The target is a ferric uptake regulator family protein from Enterobacterales.

Target sequence: MMLTRKRMRQTVPRQYVINVMENNKNKFLQVTEIYSLMKESHKIALSVIYRVTRDLYTAGILERRWNEYNGRLTYRLIDTMK

Starting binder sequence: HHEEEEEEEEVKIPRRKLEKELEEAERIIREEVRESDGPKGEEKAKKAIKEAKKYLEEDMEEFIEERRRRRQ

Co-folded model of the target and the binder:
């Protein structure tokens, strides 16, 4: 569980993205939507959100789906409650 | 045998749709930098745009590759 002190600083944007995804459970969001939802509370650069979203997907926290209609990758929290 | 070339042709990146997302990201980043740094932030904007483009393209390439493997 416990990250190093350096790692905890690096997880602040990660925490904000997770919070957005938790508040929008069962929706697939593209990165620019995550940015927009977060912008009201936190000023995180869009490029950082692209990176964090990829990191969360690689870590198995998010799943992704191709939106055929607009051609964008979209992300959602993996449902681990069941 | 260049099966990889045939697979690349079958599994095409949707360039128009990728370009539309990149255009949206670019506009957002330029607005971010303009609001915080004004016109002096152009190099910062270019750097951030390049970084976002890198991650977007890598994610799309990985997704397309994953989809191709599932078809086989």
């Amino acid at each position: 569980m416990m990250l190093t002190r350096k790692r905890m600083r690096q997880t602040v944007p990660r925490q904000y993205v997770i919070n957005v995804m938790e508040n929008n459970k069962n929706k697939f969001l593209q990165v620019t939507e995550i940015y927009s939802l977060m912008k009201e509370s936190h000023k995180i650069a869009l490029s950082v959100i692209y990176r964090v979203t990829r990191d969360l997907y690689t870590a198995g926290i998010l799943e992704r789906r191709w939106n055929e209609y607009n051609g964008r990758l979209t992300y959602r929290l993996i449902d681990t409650m069941k | 045998h260049h099966e990889e070339e045939e697979e690349e042709e079958e599994v095409k990146i949707p360039r128009r749709k990728l370009e539309k997302e990149l255009e949206e990201a670019e506009r957002i980043i330029r607005e971010e930098v303009r609001e915080s740094d004004g016109p002096k932030g152009e190099e910062k904007a270019k750097k951030a745009i390049k970084e976002a483009k890198k991650y977007l393209e890598e994610d799309m390439e990985e997704f397309i590759e994953e989809r191709r493997r599932r078809r086989q």

All structures and binding effects described here are computed predictions, not measurements.

## Mutant 1: position 58

The first edit is Glu58 to Leu, in the binder's second helix, where the glutamate packs against target Arg54. Predicted affinity increases, and this mutant becomes the working design. Leucine also rests against Arg54, and its nonpolar side chain probably suits the hydrocarbon stem of the arginine better. Elsewhere, binder Glu62 loses its salt bridge to target Arg64, while binder Glu35 gains one to target Lys43.

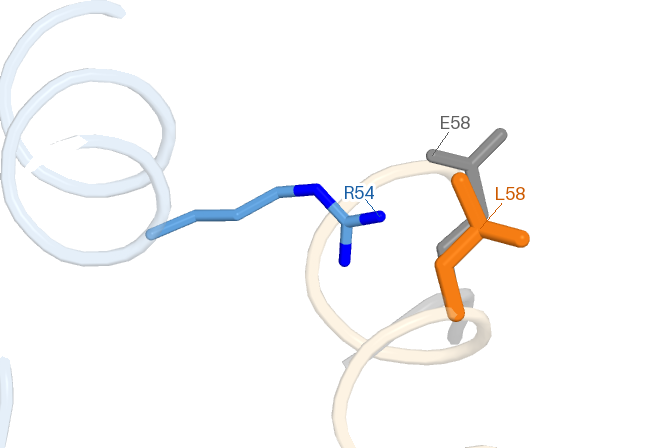
Glu58 to Leu beside target Arg54, with the old side chain in gray, the new one in orange and the target in blue. Only one of the repeated predictions is pictured each time, with dashes for its possible hydrogen bonds; some don't hold up in repeat predictions, and the text doesn't count them.

## Mutant 2: positions 48, 51, 55 and 56

The second helix receives Ala48 to Asn, Glu51 to Gln, Tyr55 to Ile and Leu56 to Asn. Ala48 and Glu51 only graze target Ser47, whereas Tyr55 lies against target Tyr50, Arg51 and Arg54, and Leu56 against Tyr50. Predicted binding is greatly reduced. The complex cannot be modelled reliably, so the new contacts are unknown. Disrupted packing around target Tyr50 is a plausible cause, although no edit is isolated.

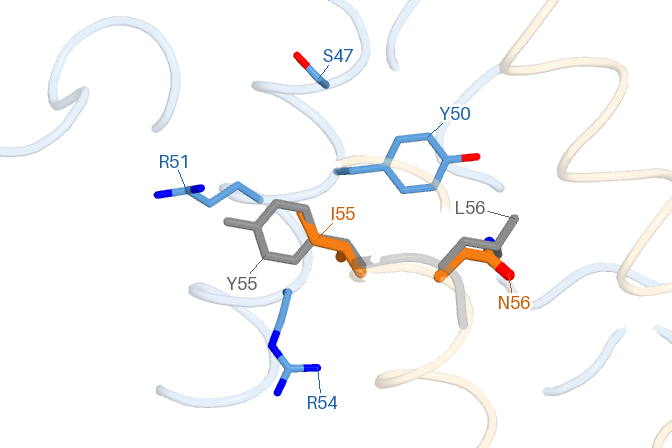
Tyr55 to Ile and Leu56 to Asn, with target Ser47, Tyr50, Arg51 and Arg54.

## Mutant 3: positions 20, 58, 59 and 60

This mutant combines Lys20 to Tyr, Leu58 to Gln, Asp59 to Phe and Met60 to Val. Lys20, in the first helix, brushes target Arg72. Leu58 packs against target Arg54, Asp59 forms salt bridges with target Arg54 and Arg64, and Met60 touches target Trp66.

The result is a much poorer predicted binder. Gln58 hydrogen-bonds to Arg54 and Phe59 meets target Arg64, Trp66 and Leu73, but Tyr20 and Val60 make no lasting contact. The new aromatic packing may not make up for the lost salt bridges and nonpolar contacts.

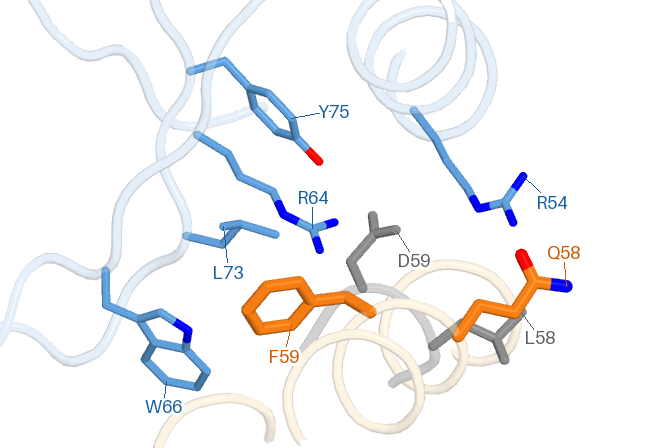
Asp59 to Phe and Leu58 to Gln, with target Arg54, Arg64, Trp66, Leu73 and Tyr75.

## Mutant 4: positions 55, 58, 59 and 62

The edits are Tyr55 to Trp, Leu58 to Tyr, Asp59 to Glu and Glu62 to Tyr. All four original residues contact target Arg54, the first two by packing and the acidic pair through salt bridges. Predicted affinity decreases sharply, and no dependable binding arrangement emerges. Enlarging every side chain while removing a negative charge may overcrowd the arginine and leave it less well paired.

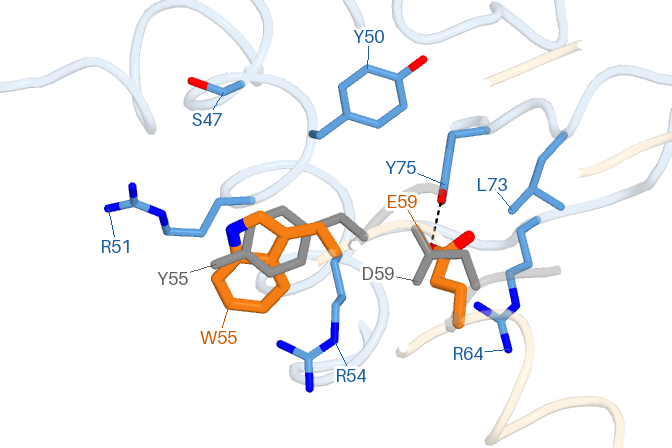
Tyr55 to Trp and Asp59 to Glu, with target residues including Tyr50, Arg51, Arg54 and Arg64.

## Mutant 5: position 48

Ala48 to Asp changes a second-helix residue that makes only slight contact with target Ser47. Predicted binding is reduced. The aspartate hydrogen-bonds to Ser47, but at the other end of the interface binder Lys17 loses its contacts with target Tyr69 and Asn70. The new bond may not repay the cost of drawing a charged group out of water, though the contacts do not settle the cause.

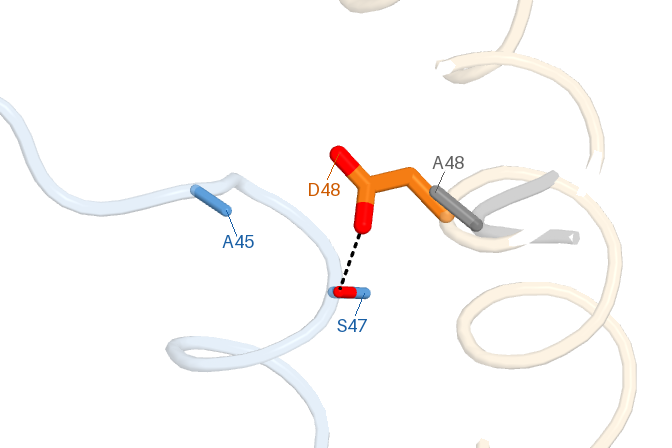
Ala48 to Asp, with target Ala45 and Ser47.

## Mutant 6: positions 28, 35, 48 and 63

Ile28 to Leu, Glu35 to Tyr, Ala48 to Asn and Phe63 to Val are made together. In the first helix, Ile28 sits against target Thr32, Tyr35 and Leu46, and Glu35 pairs with target Lys43. In the second, Ala48 skims target Ser47, and Phe63 covers target Arg64, Trp66 and Leu73.

This is a far poorer predicted binder. Asn48 hydrogen-bonds to Ser47, but Leu28 misses Leu46, Val63 no longer reaches Arg64, and the binder's new Tyr35 finds no stable partner. Binder Glu24 also loses its salt bridge to target Arg72. These scattered losses probably outweigh the added hydrogen bonding.

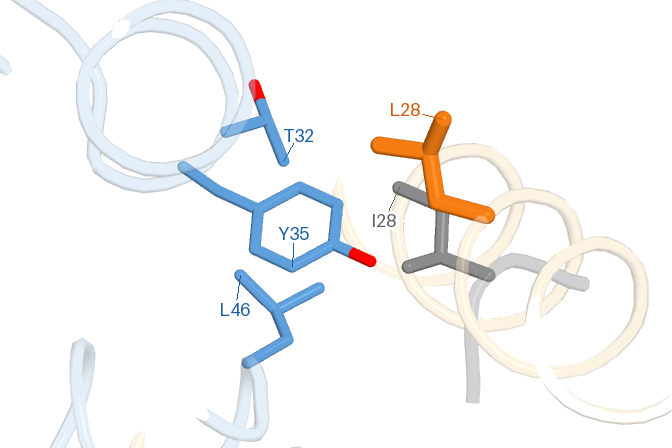
Ile28 to Leu, with target Thr32, Tyr35 and Leu46.

## Mutant 7: position 55

Tyr55 to Gln replaces the ring that spans target Tyr50, Arg51 and Arg54. Predicted affinity decreases steeply. Glutamine retains only the Tyr50 contact, and nearby binder Asp59 stops packing against Arg54. This single edit marks Tyr55 as an important residue, probably because a broad aromatic face can lie against both arginines in a way that a slender polar side chain cannot.

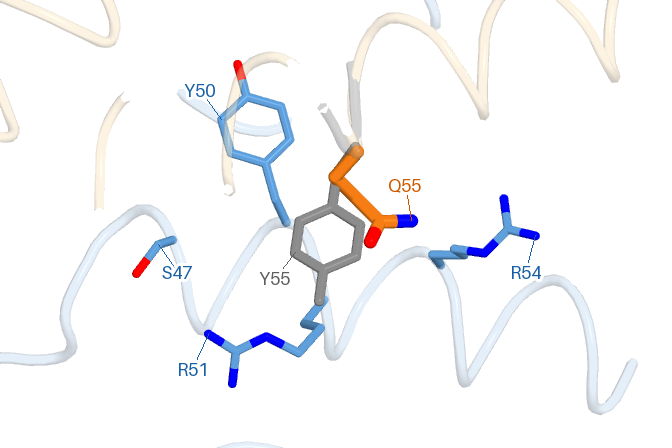
Tyr55 to Gln, with target Ser47, Tyr50, Arg51 and Arg54.

## Mutant 8: position 32

The edit is Glu32 to Ile, in the first helix. The glutamate packs against target Tyr35 and Ala45 and hydrogen-bonds to Tyr35 and the backbone of target Leu46. Predicted binding is strongly reduced. The binder adopts a different pose, with Ile32 against target Arg54 and Leu73, on another part of the surface. Isoleucine has no side-chain group for hydrogen bonding, which suggests that the glutamate's polar contacts help hold the binder in register.

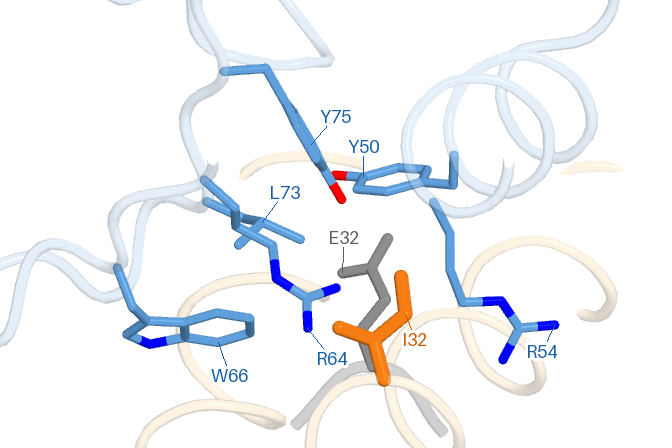
Glu32 to Ile, with the old binder laid onto the new pose and target residues including Tyr50, Arg54, Trp66 and Leu73.

## Mutant 9: positions 17, 25, 48 and 57

This mutant carries Lys17 to Phe, Ala25 to Val, Ala48 to Asp and Glu57 to Arg. Lys17, in the first helix, hydrogen-bonds to the backbone of target Glu68 and Tyr69 and packs against target Asn70 and Gly71. Ala25 lightly touches target Leu46 and Tyr50, Ala48 grazes target Ser47, and Glu57 has no consistent target contact.

Predicted binding is improved, and all four edits pass into the working design. Phe17 gives up the backbone bonds but packs against target Trp66 as well as Asn70 and Gly71. Val25 fits more closely against Leu46 and Tyr50, Asp48 hydrogen-bonds to the side chain and backbone of Ser47, and Arg57 stays off the target. Binder Glu21 and Glu32 gain salt bridges to target Arg72 and Lys39, respectively, although Glu32 loses some packing.

Fuller nonpolar contact at positions 17 and 25 is a likely explanation, but the individual contributions are unresolved. Asp48 was unfavorable alone, so its presence here does not show that it helps.

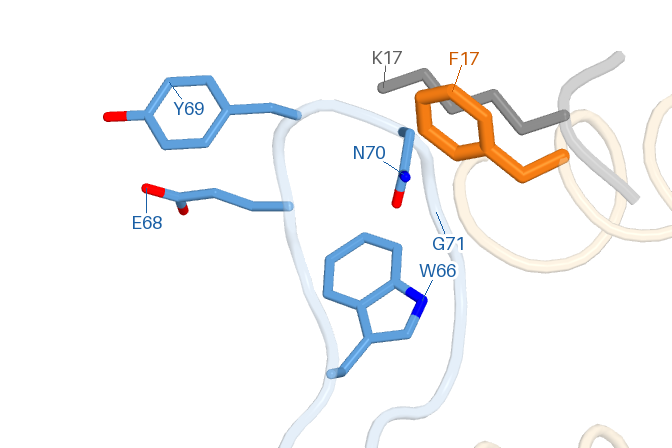
Lys17 to Phe, with target Trp66, Glu68, Tyr69, Asn70 and Gly71.

## Mutant 10: position 17

Phe17 to Ile alters the residue lying across target Trp66, Asn70 and Gly71. The mutant is a poorer predicted binder. Isoleucine reaches only Gly71, while binder Arg67 loses contact with Trp66 and binder Glu21 loses its hydrogen bond to target Tyr50. Nonpolar character alone seems insufficient here, and the reach and flat face of the ring probably matter.

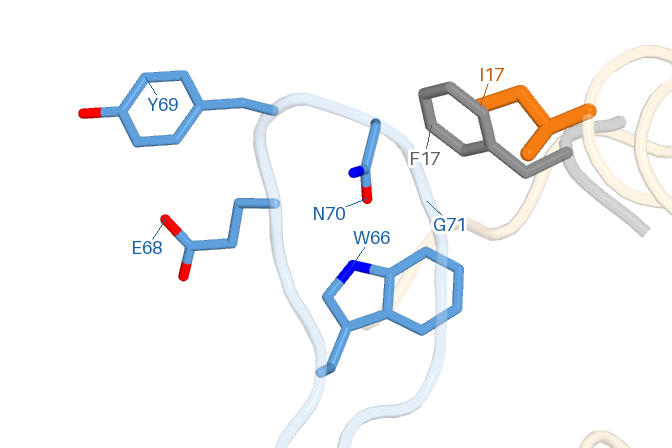
Phe17 to Ile, with target Trp66 and the Glu68 to Gly71 stretch.

## Mutant 11: positions 24, 28, 56 and 58

The edits are Glu24 to Lys, Ile28 to Met, Leu56 to Phe and Leu58 to Val. Glu24 forms a salt bridge with target Arg72, and Ile28 packs against target Thr32 and Tyr35. Leu56 meets target Tyr50, and Leu58 meets target Arg54.

Predicted affinity decreases by a wide margin. Met28 and Phe56 keep their predecessors' partners, but Val58 hardly reaches Arg54, and Lys24 contacts target Gln30 and Thr32 in place of Arg72. Binder Glu21 also loses its hydrogen bond to Tyr50. Reversing the charge beside Arg72 and shortening the side chain beside Arg54 may both contribute.

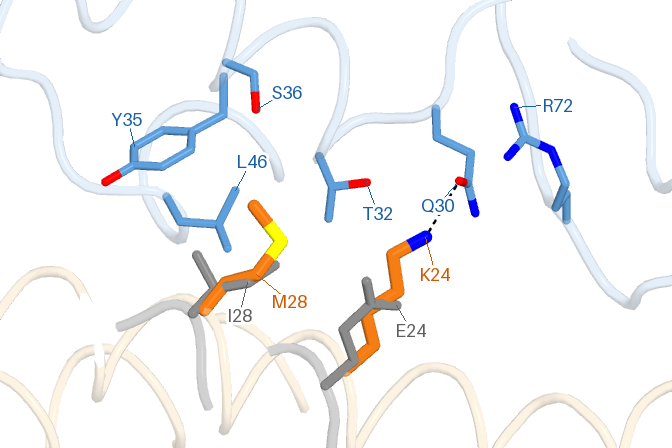
Ile28 to Met and Glu24 to Lys, with target residues including Gln30, Thr32, Tyr35 and Arg72.

## Mutant 12: position 51

Glu51 to Arg reverses the charge of a second-helix residue in marginal contact with target Ser47. Predicted binding is essentially unchanged, and the edit is not kept. Arginine touches Ser47 just as lightly, suggesting that the position is too peripheral for its charge to matter much.

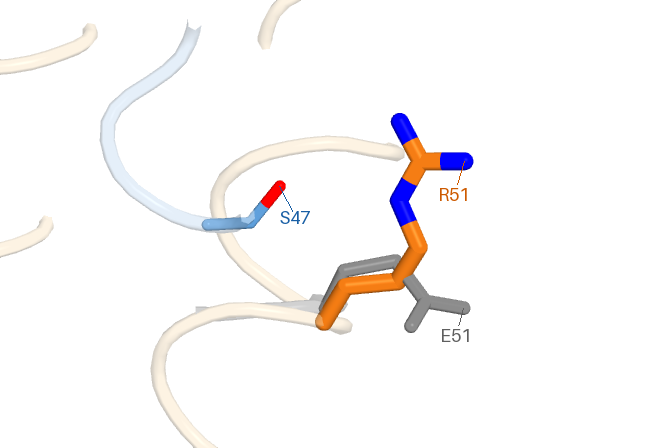
Glu51 to Arg, with target Ser47.

## Mutant 13: positions 17, 29, 55 and 67

Phe17 to Met, Ile29 to Met, Tyr55 to Trp and Arg67 to Tyr are combined. Phe17 contacts target Trp66, Asn70 and Gly71, and Ile29 contacts target Leu46. Tyr55 spans target Tyr50, Arg51 and Arg54, while Arg67 leans on Trp66.

Predicted binding is greatly reduced. Trp55 preserves the tyrosine's contacts, but Met17 misses Asn70, and neither Met29 nor Tyr67 stays on the target. The salt bridges from binder Glu21 and Glu32 also disappear. Looser packing at both ends of the interface could explain the decline, which cannot be assigned to one edit.

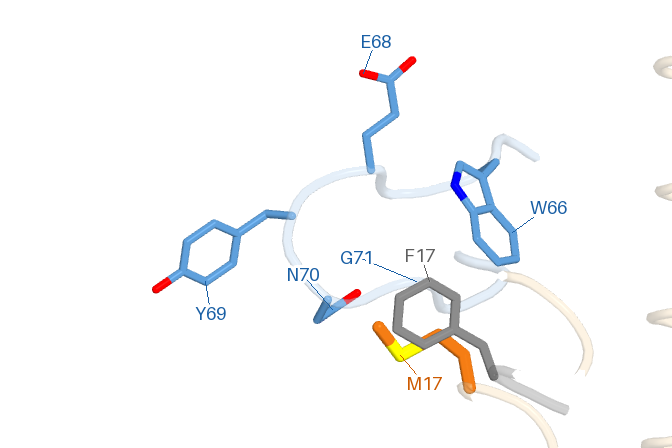
Phe17 to Met, with target Trp66 and the Glu68 to Gly71 stretch.

## Mutant 14: position 62

Glu62 to Asp shortens a second-helix residue that forms a salt bridge with target Arg54. Predicted affinity is about the same, so the working design retains Glu62. Aspartate makes the same salt bridge, which suggests that either length can bring a negative charge within reach.

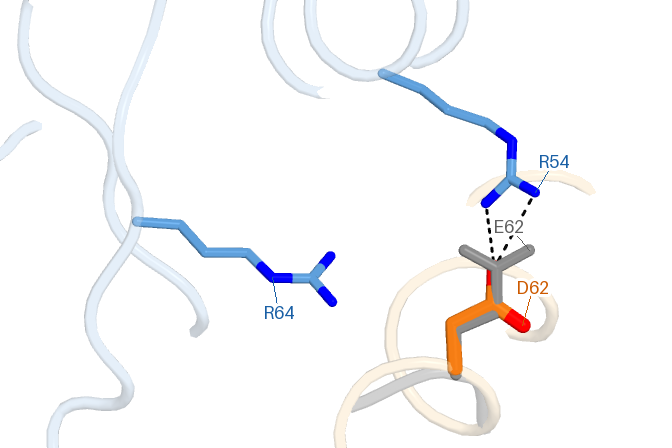
Glu62 to Asp, with target Arg54 and Arg64.

## Mutant 15: position 52

Ala52 to Glu changes a second-helix residue that packs against target Ser47 and Tyr50. The mutant is a much poorer predicted binder, and its placement on the target is uncertain. Alanine makes these contacts with just a methyl group, so the helix probably lies too close to the target to admit a longer, charged side chain.

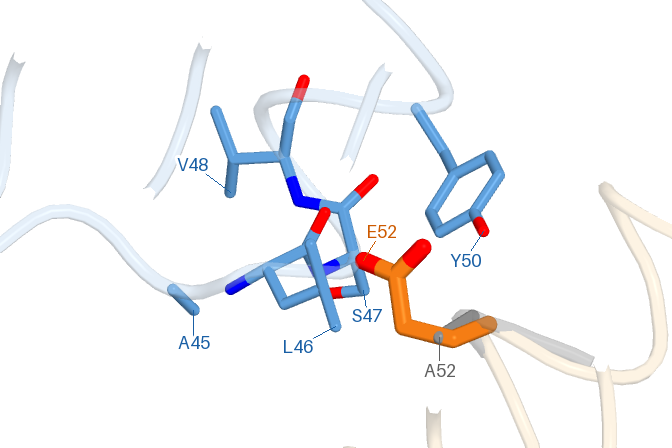
Ala52 to Glu, laid onto the earlier design's pose, with target residues including Leu46, Ser47 and Tyr50.

## Mutant 16: position 51

Glu51 to Asp returns to the binder residue that skims target Ser47. Predicted binding shows no clear change, and Glu51 stays. The contact remains faint with aspartate, as it does with arginine, consistent with a position that contributes little.

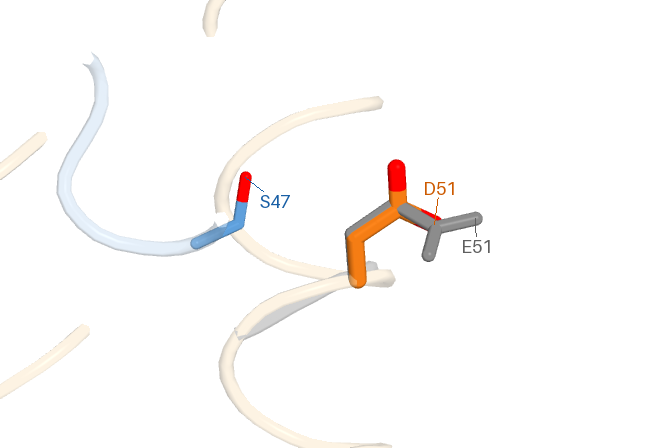
Glu51 to Asp, with target Ser47.

## Mutant 17: position 66

Glu66 to Val replaces an acid late in the second helix that pairs with target Arg64. Predicted affinity holds roughly steady, and the edit is not adopted. Valine has no lasting contact with the target, so the salt bridge appears dispensable, perhaps because it lies at the edge of the interface, where water competes for both charges.

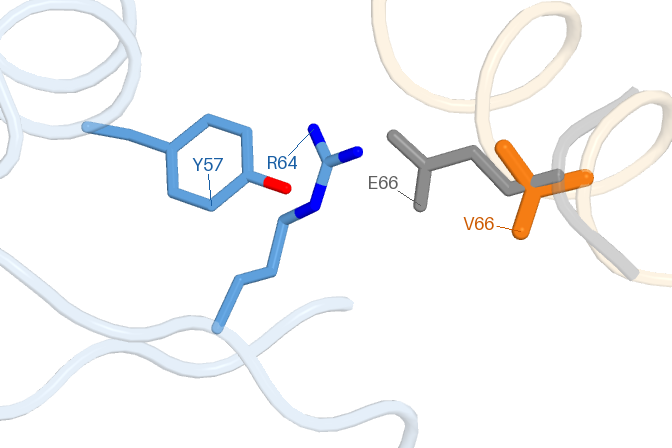
Glu66 to Val, with target Tyr57 and Arg64.

## The final design and the target's preferences

The best design overall is mutant 9, which carries Lys17 to Phe, Ala25 to Val, Ala48 to Asp, Glu57 to Arg and Glu58 to Leu. It is a far better predicted binder than the starting design, and its interface is modelled with confidence.

Final binder sequence: HHEEEEEEEEVKIPRRFLEKELEEVERIIREEVRESDGPKGEEKAKKDIKEAKKYLRLDMEEFIEERRRRRQ

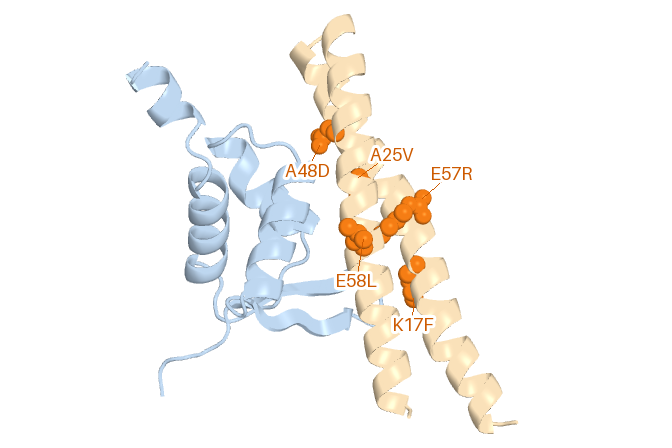
The final complex, with the target in pale blue, the binder in pale orange and the side chains that differ from the start as orange spheres.

The predictions favor close packing around target Tyr50 and Arg54. Single edits support an aromatic residue at binder position 55, a small one at 52 and leucine at 58. They also support phenylalanine over isoleucine at 17, against target Trp66 and the adjoining loop, and glutamate at 32, where the final design pairs it with target Lys39.

Contacts and combined edits suggest, less firmly, keeping nonpolar binder residues at 25, 28, 29 and 56 against the target surface formed by Thr32, Tyr35, Leu46 and Tyr50, and at 63 against target Trp66 and Leu73. The same evidence favors acids at binder positions 21 and 24 facing target Arg72, and at 59 and 62 facing target Arg54. Position 62 accepts either acid, and positions 51 and 66 tolerate the changes tried.

The predictions argue against a long charged side chain at binder position 52, small or polar replacements for the rings at 17 and 55, and a nonpolar residue at 32. They also caution against counting on an added hydrogen bond, such as that of binder Asp48, to improve binding by itself.